The target is a phage head-tail adaptor from Eubacteriales.

Target sequence: MSINSNMKSLILQEYRDIITPSMARKKEWVDLENPILIAIYETDSRVNTNNVRYNESSHIGLTFSKDISAKNRLRDGNMIYNIIGVNPQGRLSQVFLKVIENVK

Starting nanobody, numbered sequentially along its chain: QVQLQESGGGLVQAGGSLRLSCAASGRTSNIVATGWYRQAPGKEREFVATIIVGDDTYYADSVKGRFTISRDNAKNTVYLQMNSLKPEDTAVYYCAAQDVIHFSYDDNGRVKFRYWGQGTQVTVSS

All structures and binding effects described here came from computation rather than experiment.

## Design 1: Val100 and Ile101

Replacing Val100 with Ser and Ile101 with Arg in the nanobody's CDR3 loop reduced predicted binding. Val100 had rested against the target's Tyr41, Ile60 and Leu62, whereas the smaller, polar serine reached only Tyr41. Arg101 kept its predecessor's contact with target Tyr54 and added a salt bridge to Asp44. Lost hydrophobic contact may have outweighed that gain, though neither replacement was tested alone. The starting nanobody remained the current lead.

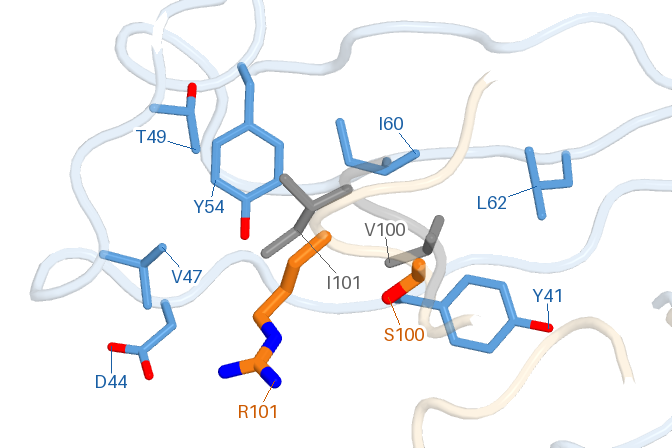
Val100 to Ser and Ile101 to Arg near target Tyr41, Asp44, Tyr54, Ile60 and Leu62, with old side chains gray, new ones orange and target residues blue. The close-ups each come from a single predicted structure, whose polar contacts are dashed; the description keeps to bonds found in a majority of the models.

## Design 2: Ile31 and Phe103

Predicted binding also fell with Ile31 to Thr in CDR1 and Phe103 to His in CDR3. The original side chains had touched the target's Ile3 and Leu92, respectively. Both replacements were more polar, but the variant could not be placed reliably on the target, so its contacts offered no explanation.

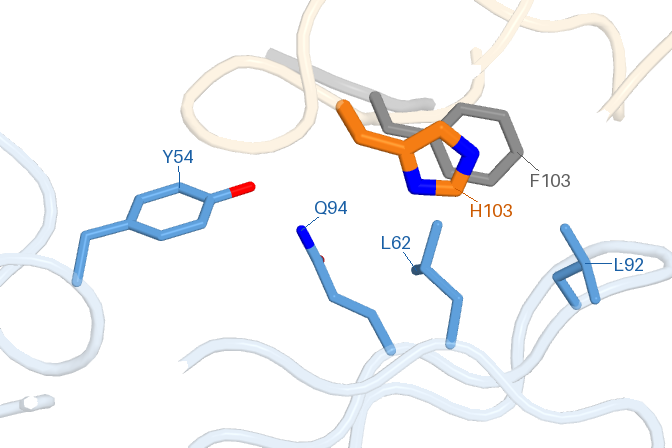
Phe103 to His beside target Tyr54, Leu62, Leu92 and Gln94.

## Design 3: Ser29 and Tyr105

Ser29 to Ala in CDR1, together with Tyr105 to Asp in CDR3, left predicted binding about unchanged. Position 29 only grazed the target either way. Tyr105 had lain against target Gln89 and Gly90, while aspartate formed a salt bridge with Arg91. The nanobody also shifted, and its Ile52 and Val53 lost hydrophobic contacts, perhaps offsetting the new charge pair. Neither replacement was kept.

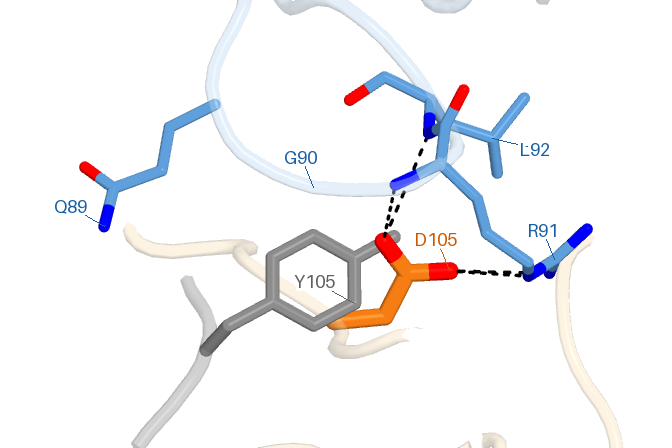
Tyr105 to Asp alongside target Gln89, Gly90, Arg91 and Leu92.

## Design 4: Thr34 and Ile52

Combining Thr34 to Ser in CDR1 with Ile52 to Tyr in CDR2 improved predicted binding. Tyrosine preserved isoleucine's contacts with target Phe64 and Leu92 and also reached Arg91, whose flat charged group can lie against an aromatic ring. Position 34 went from brushing target Ile3 to having no stable contact.

Elsewhere, the nanobody's Phe103 gained packing and a backbone hydrogen bond with target Gln94, while losses included its Arg27 salt bridge to target Asp44 and its Tyr58 hydrogen bond to target Arg91. The benefit could not be assigned to either replacement alone, and both went into the current lead.

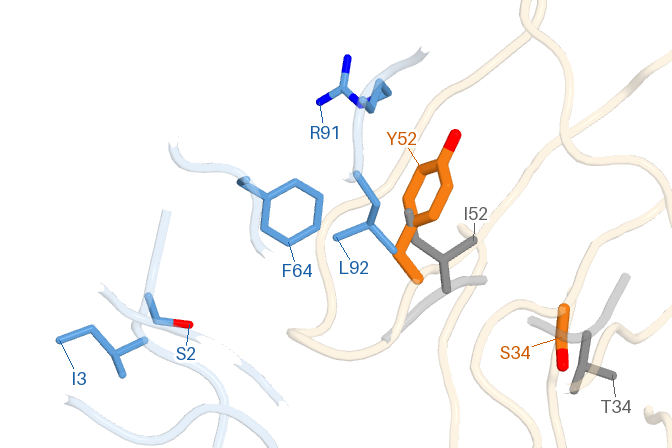
Ile52 to Tyr and Thr34 to Ser with target Ile3, Phe64, Arg91 and Leu92.

## Design 5: Ile101 and Tyr105

Two CDR3 replacements, Ile101 to Met and Tyr105 to Ile, reduced predicted binding relative to the current lead. Methionine kept contact with target Tyr54 and added Thr49. Ile105 held on to target Gln89 but lacked tyrosine's contact with Gly90 and its hydrogen bond to the Leu92 backbone. The nanobody's Phe103 also let go of target Gln94, and together these losses may explain the decline.

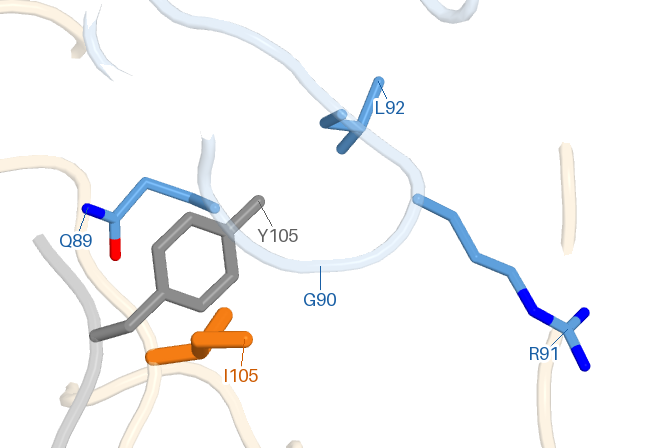
Tyr105 to Ile next to target Gln89, Gly90, Arg91 and Leu92.

## Design 6: Phe103

On its own, Phe103 to Asp greatly reduced predicted binding. The ring had nestled against the target's Leu62, Leu92 and Gln94. No dependable binding arrangement emerged for the variant, but a short, charged side chain would probably be a poor substitute beside those leucines.

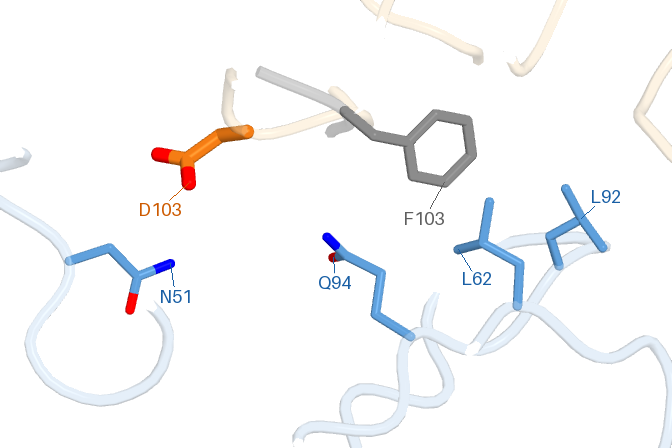
Phe103 to Asp, overlaid on the earlier design's pose, near target Leu62, Leu92 and Gln94.

## Design 7: Gly54

Gly54 to Lys in CDR2 lowered predicted binding. Glycine had only skimmed the target's Asn4, Met7 and Phe64, whereas lysine pressed against Met7. Next door, the nanobody's Val53 traded target Leu62 for Met7 and Leu92, suggesting that the added side chain disturbed how the loop sat.

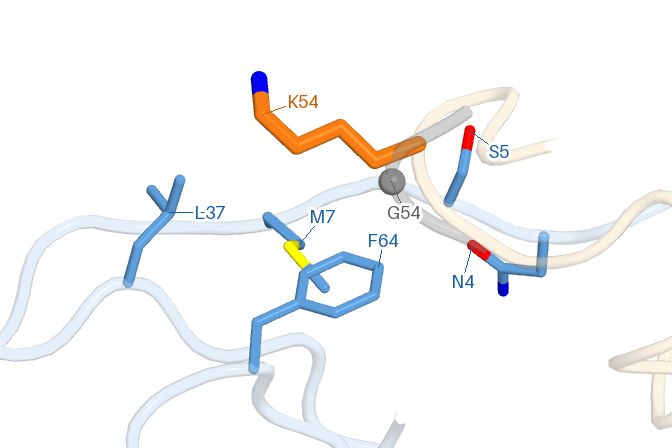
Gly54 to Lys near target Asn4, Met7 and Phe64.

## Design 8: Asp56

Predicted binding was reduced by Asp56 to Ile, also in CDR2. Both side chains touched target Phe64, but only aspartate could form a salt bridge with Arg91. The negative charge therefore seemed more useful here than extra hydrophobic surface.

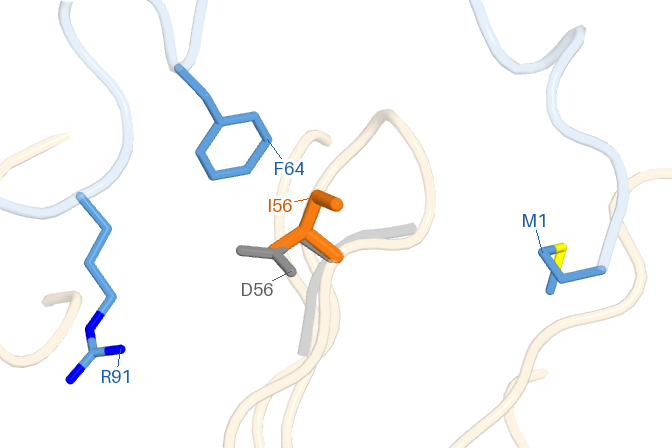
Asp56 to Ile with target Met1, Phe64 and Arg91.

## Design 9: Gly54

Gly54 to Ser reduced predicted binding. Serine made fuller contact than glycine with target Met7 and Phe64, but the nanobody shifted, pulling its Tyr52 off target Phe64 and its Val53 off target Leu62. Lysine had cost that same Leu62 contact, so glycine's small size or backbone flexibility may help its neighbors settle. Glycine stayed.

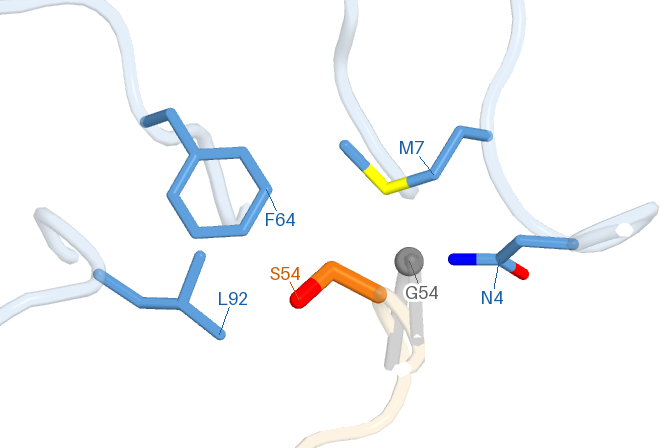
Gly54 to Ser among target Asn4, Met7, Phe64 and Leu92.

## Design 10: Tyr58

With Tyr58 to Asp in CDR2, predicted binding improved. Tyrosine had simply leaned on the target's Arg91, while aspartate formed a salt bridge with it. The nanobody's Asp56, Thr57 and Tyr105 also gained contacts with that arginine. Matching its positive charge appeared to draw the surrounding interface together, and this design became the current lead.

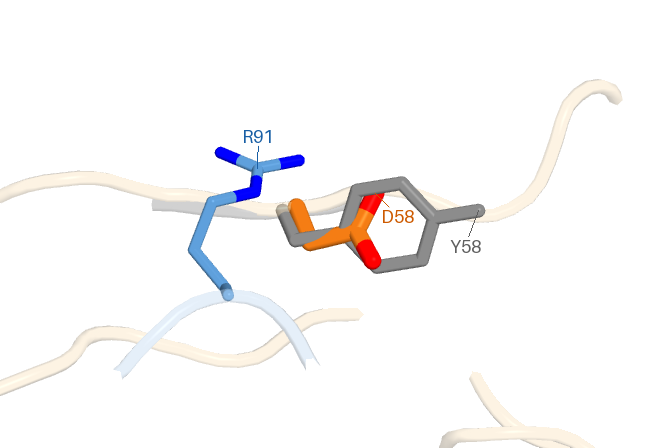
Tyr58 to Asp beside target Arg91.

## Design 11: Asp55 and Phe103

Pairing Asp55 to Asn in CDR2 with Phe103 to Thr in CDR3 sharply reduced predicted binding. Asn55 hydrogen-bonded to target Asn4, which aspartate had hardly reached. Thr103 still touched target Gln94 but no longer met Leu62 or Leu92. Losing the ring was the likely cause, in line with Design 6, although the pairing left room for an effect from Asn55.

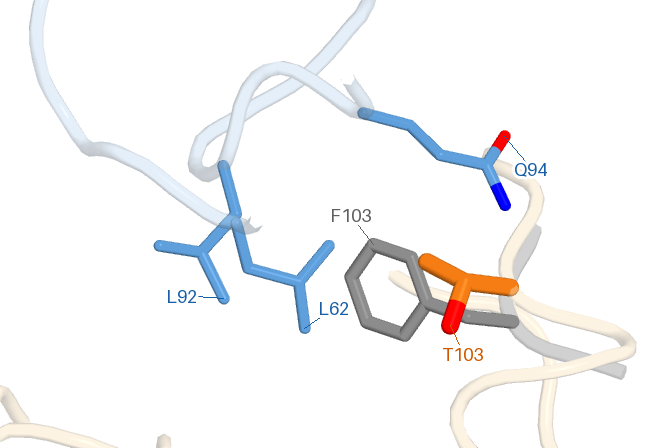
Phe103 to Thr with target Leu62, Leu92 and Gln94.

## Design 12: Asp56

Asp56 to Glu improved predicted binding and was carried into the current lead. Glutamate retained the contact with target Phe64 and the salt bridge to Arg91, though not aspartate's packing against that arginine. Its extra carbon might allow a more comfortable charge pairing, but the contacts themselves did not explain the gain.

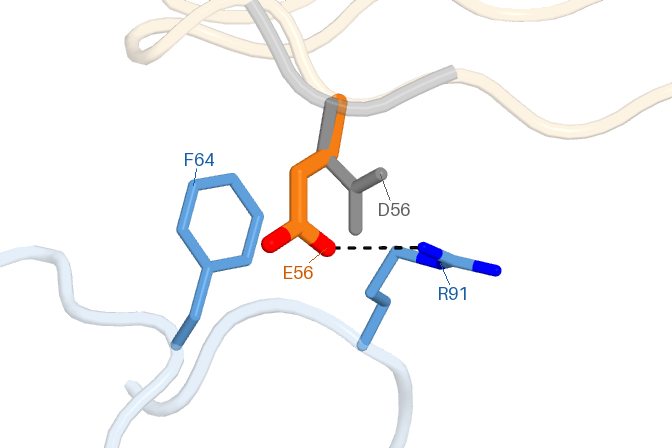
Asp56 to Glu next to target Phe64 and Arg91.

## Design 13: Val100 and Asp106

Predicted binding dropped steeply after Val100 to Lys and Asp106 to Ser in CDR3. Valine had sat against target Tyr41 and Ile60, and Asp106 had made a backbone hydrogen bond to target Gln89. The variant's position on the target was too uncertain to interpret. A long, charged lysine plausibly suited valine's hydrophobic site poorly, but its effect was not separated from serine's.

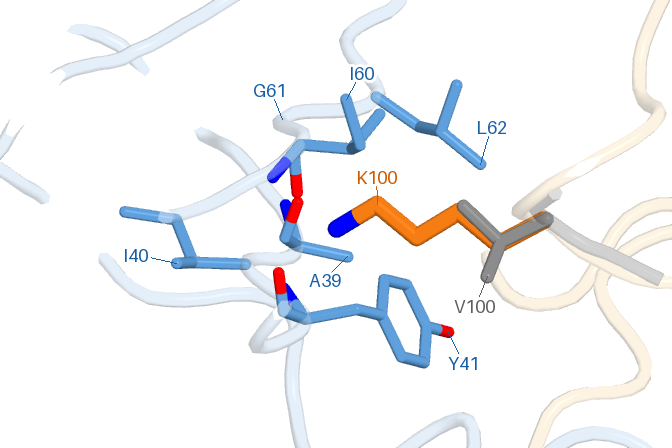
Val100 to Lys, overlaid on the earlier design's pose, near target Ala39, Tyr41, Ile60 and Leu62.

## Design 14: His102

His102 to Asn made no appreciable difference to predicted binding. Despite lying between CDR3 residues that gripped the target, histidine had no lasting contact of its own, and asparagine merely brushed target Thr49. The current lead kept histidine.

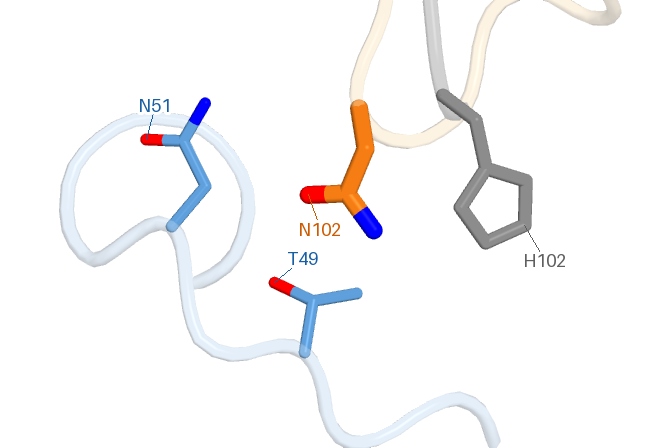
His102 to Asn near target Thr49 and Asn51.

## Design 15: Lys112

Predicted binding was essentially unchanged by Lys112 to Arg, farther along CDR3. Neither side chain consistently reached the target and the positive charge was preserved, so the interface probably had little to respond to. Lysine was retained.

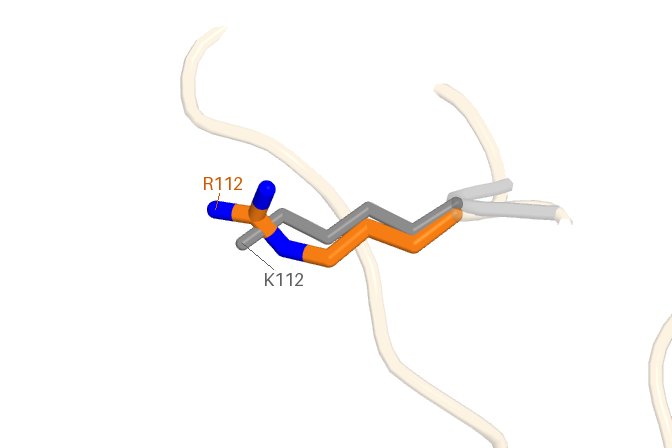
Lys112 to Arg, with no target residue close enough to draw.

## Design 16: Thr57

Thr57 to Gln in CDR2 left predicted binding about level and was not adopted. Threonine had lightly touched target Arg91, while glutamine made a backbone hydrogen bond to it, a kind of bond that needs no particular side chain. Meanwhile, the nanobody's Phe103 lost contact with target Leu62, possibly cancelling any benefit.

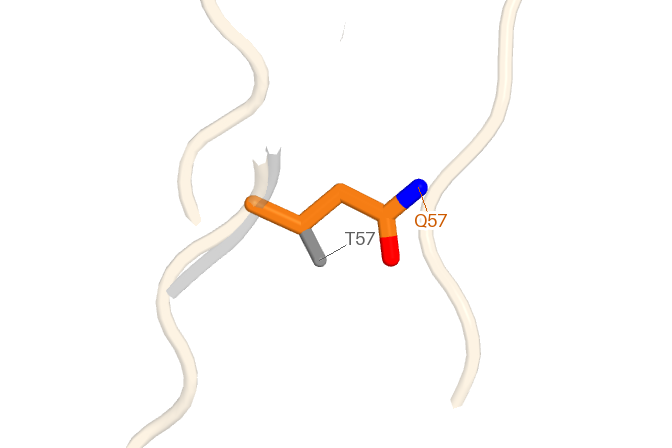
Thr57 to Gln, with no target residue within drawing range.

## Design 17: Glu56

Glu56 to Tyr reduced predicted binding. The ring lay against the target's Phe64 and Arg91 but could not reproduce glutamate's salt bridge. As with isoleucine earlier, packing at this position apparently failed to make up for the missing negative charge.

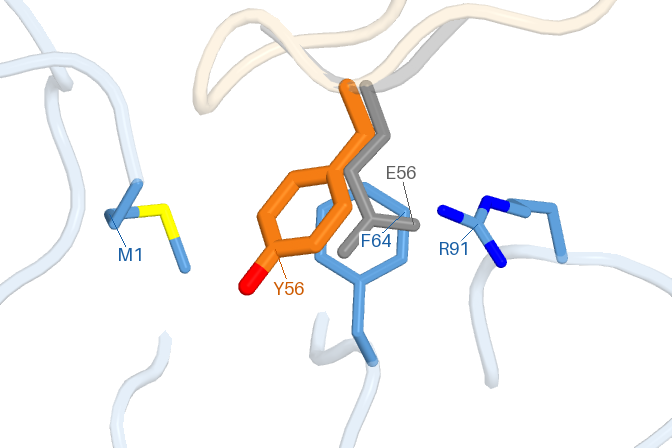
Glu56 to Tyr with target Met1, Phe64 and Arg91.

## Design 18: Asp58

After Asp58 to Glu, predicted binding stayed much the same. Either acid rested against target Arg91 and formed a salt bridge with it, suggesting that charge mattered more than length here. The current lead kept aspartate.

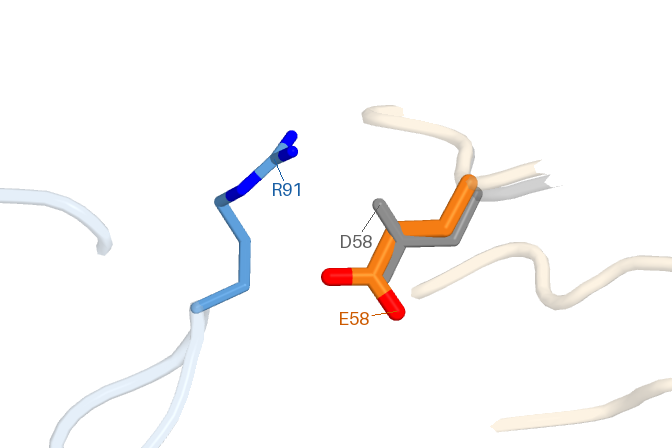
Asp58 to Glu beside target Arg91.

## What this target wants from a binder

The best overall was Design 12, carrying Thr34 to Ser, Ile52 to Tyr, Asp56 to Glu and Tyr58 to Asp. Its predicted binding was greatly improved over the start, and its interface was modelled with moderate confidence.

Final sequence: QVQLQESGGGLVQAGGSLRLSCAASGRTSNIVASGWYRQAPGKEREFVATIYVGDETDYADSVKGRFTISRDNAKNTVYLQMNSLKPEDTAVYYCAAQDVIHFSYDDNGRVKFRYWGQGTQVTVSS

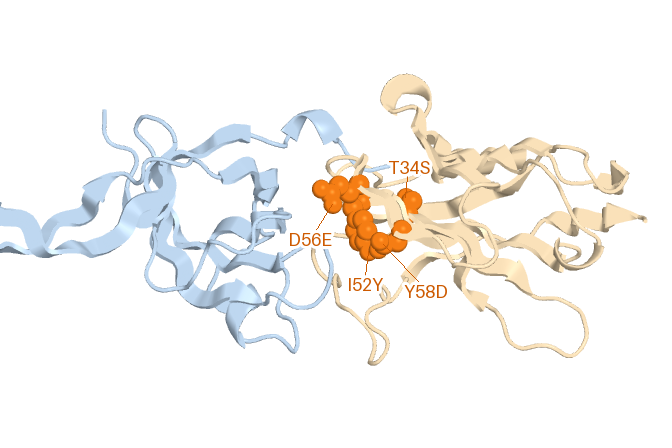
The final complex, with the target pale blue, the nanobody pale orange and side chains that differ from the start as orange spheres.

The predictions favored acidic side chains facing the target's Arg91: glutamate at nanobody position 56 and either acid at 58. Nearby, the nanobody's Tyr52 spanned target Phe64, Arg91 and Leu92, although it was only tested together with Ser34.

They also favored hydrophobic cover for the target's strands and adjoining loop. The nanobody's Val32, Val53 and Val100 shared the patch formed by target Tyr41, Ile60 and Leu62, while its Ile101 met target Tyr54 and its Tyr105 lay along target Gln89 and Gly90. The clearest case was the nanobody's Phe103, whose large nonpolar ring covered target Leu62 and Leu92.

The changes to avoid, by these predictions, were removing the charge at nanobody position 56, adding a side chain at Gly54, and putting polar or charged residues at 103 or, on evidence from paired replacements only, at 100. The modest replacements tried at 57, 102 and 112 were tolerated but offered no predicted gain.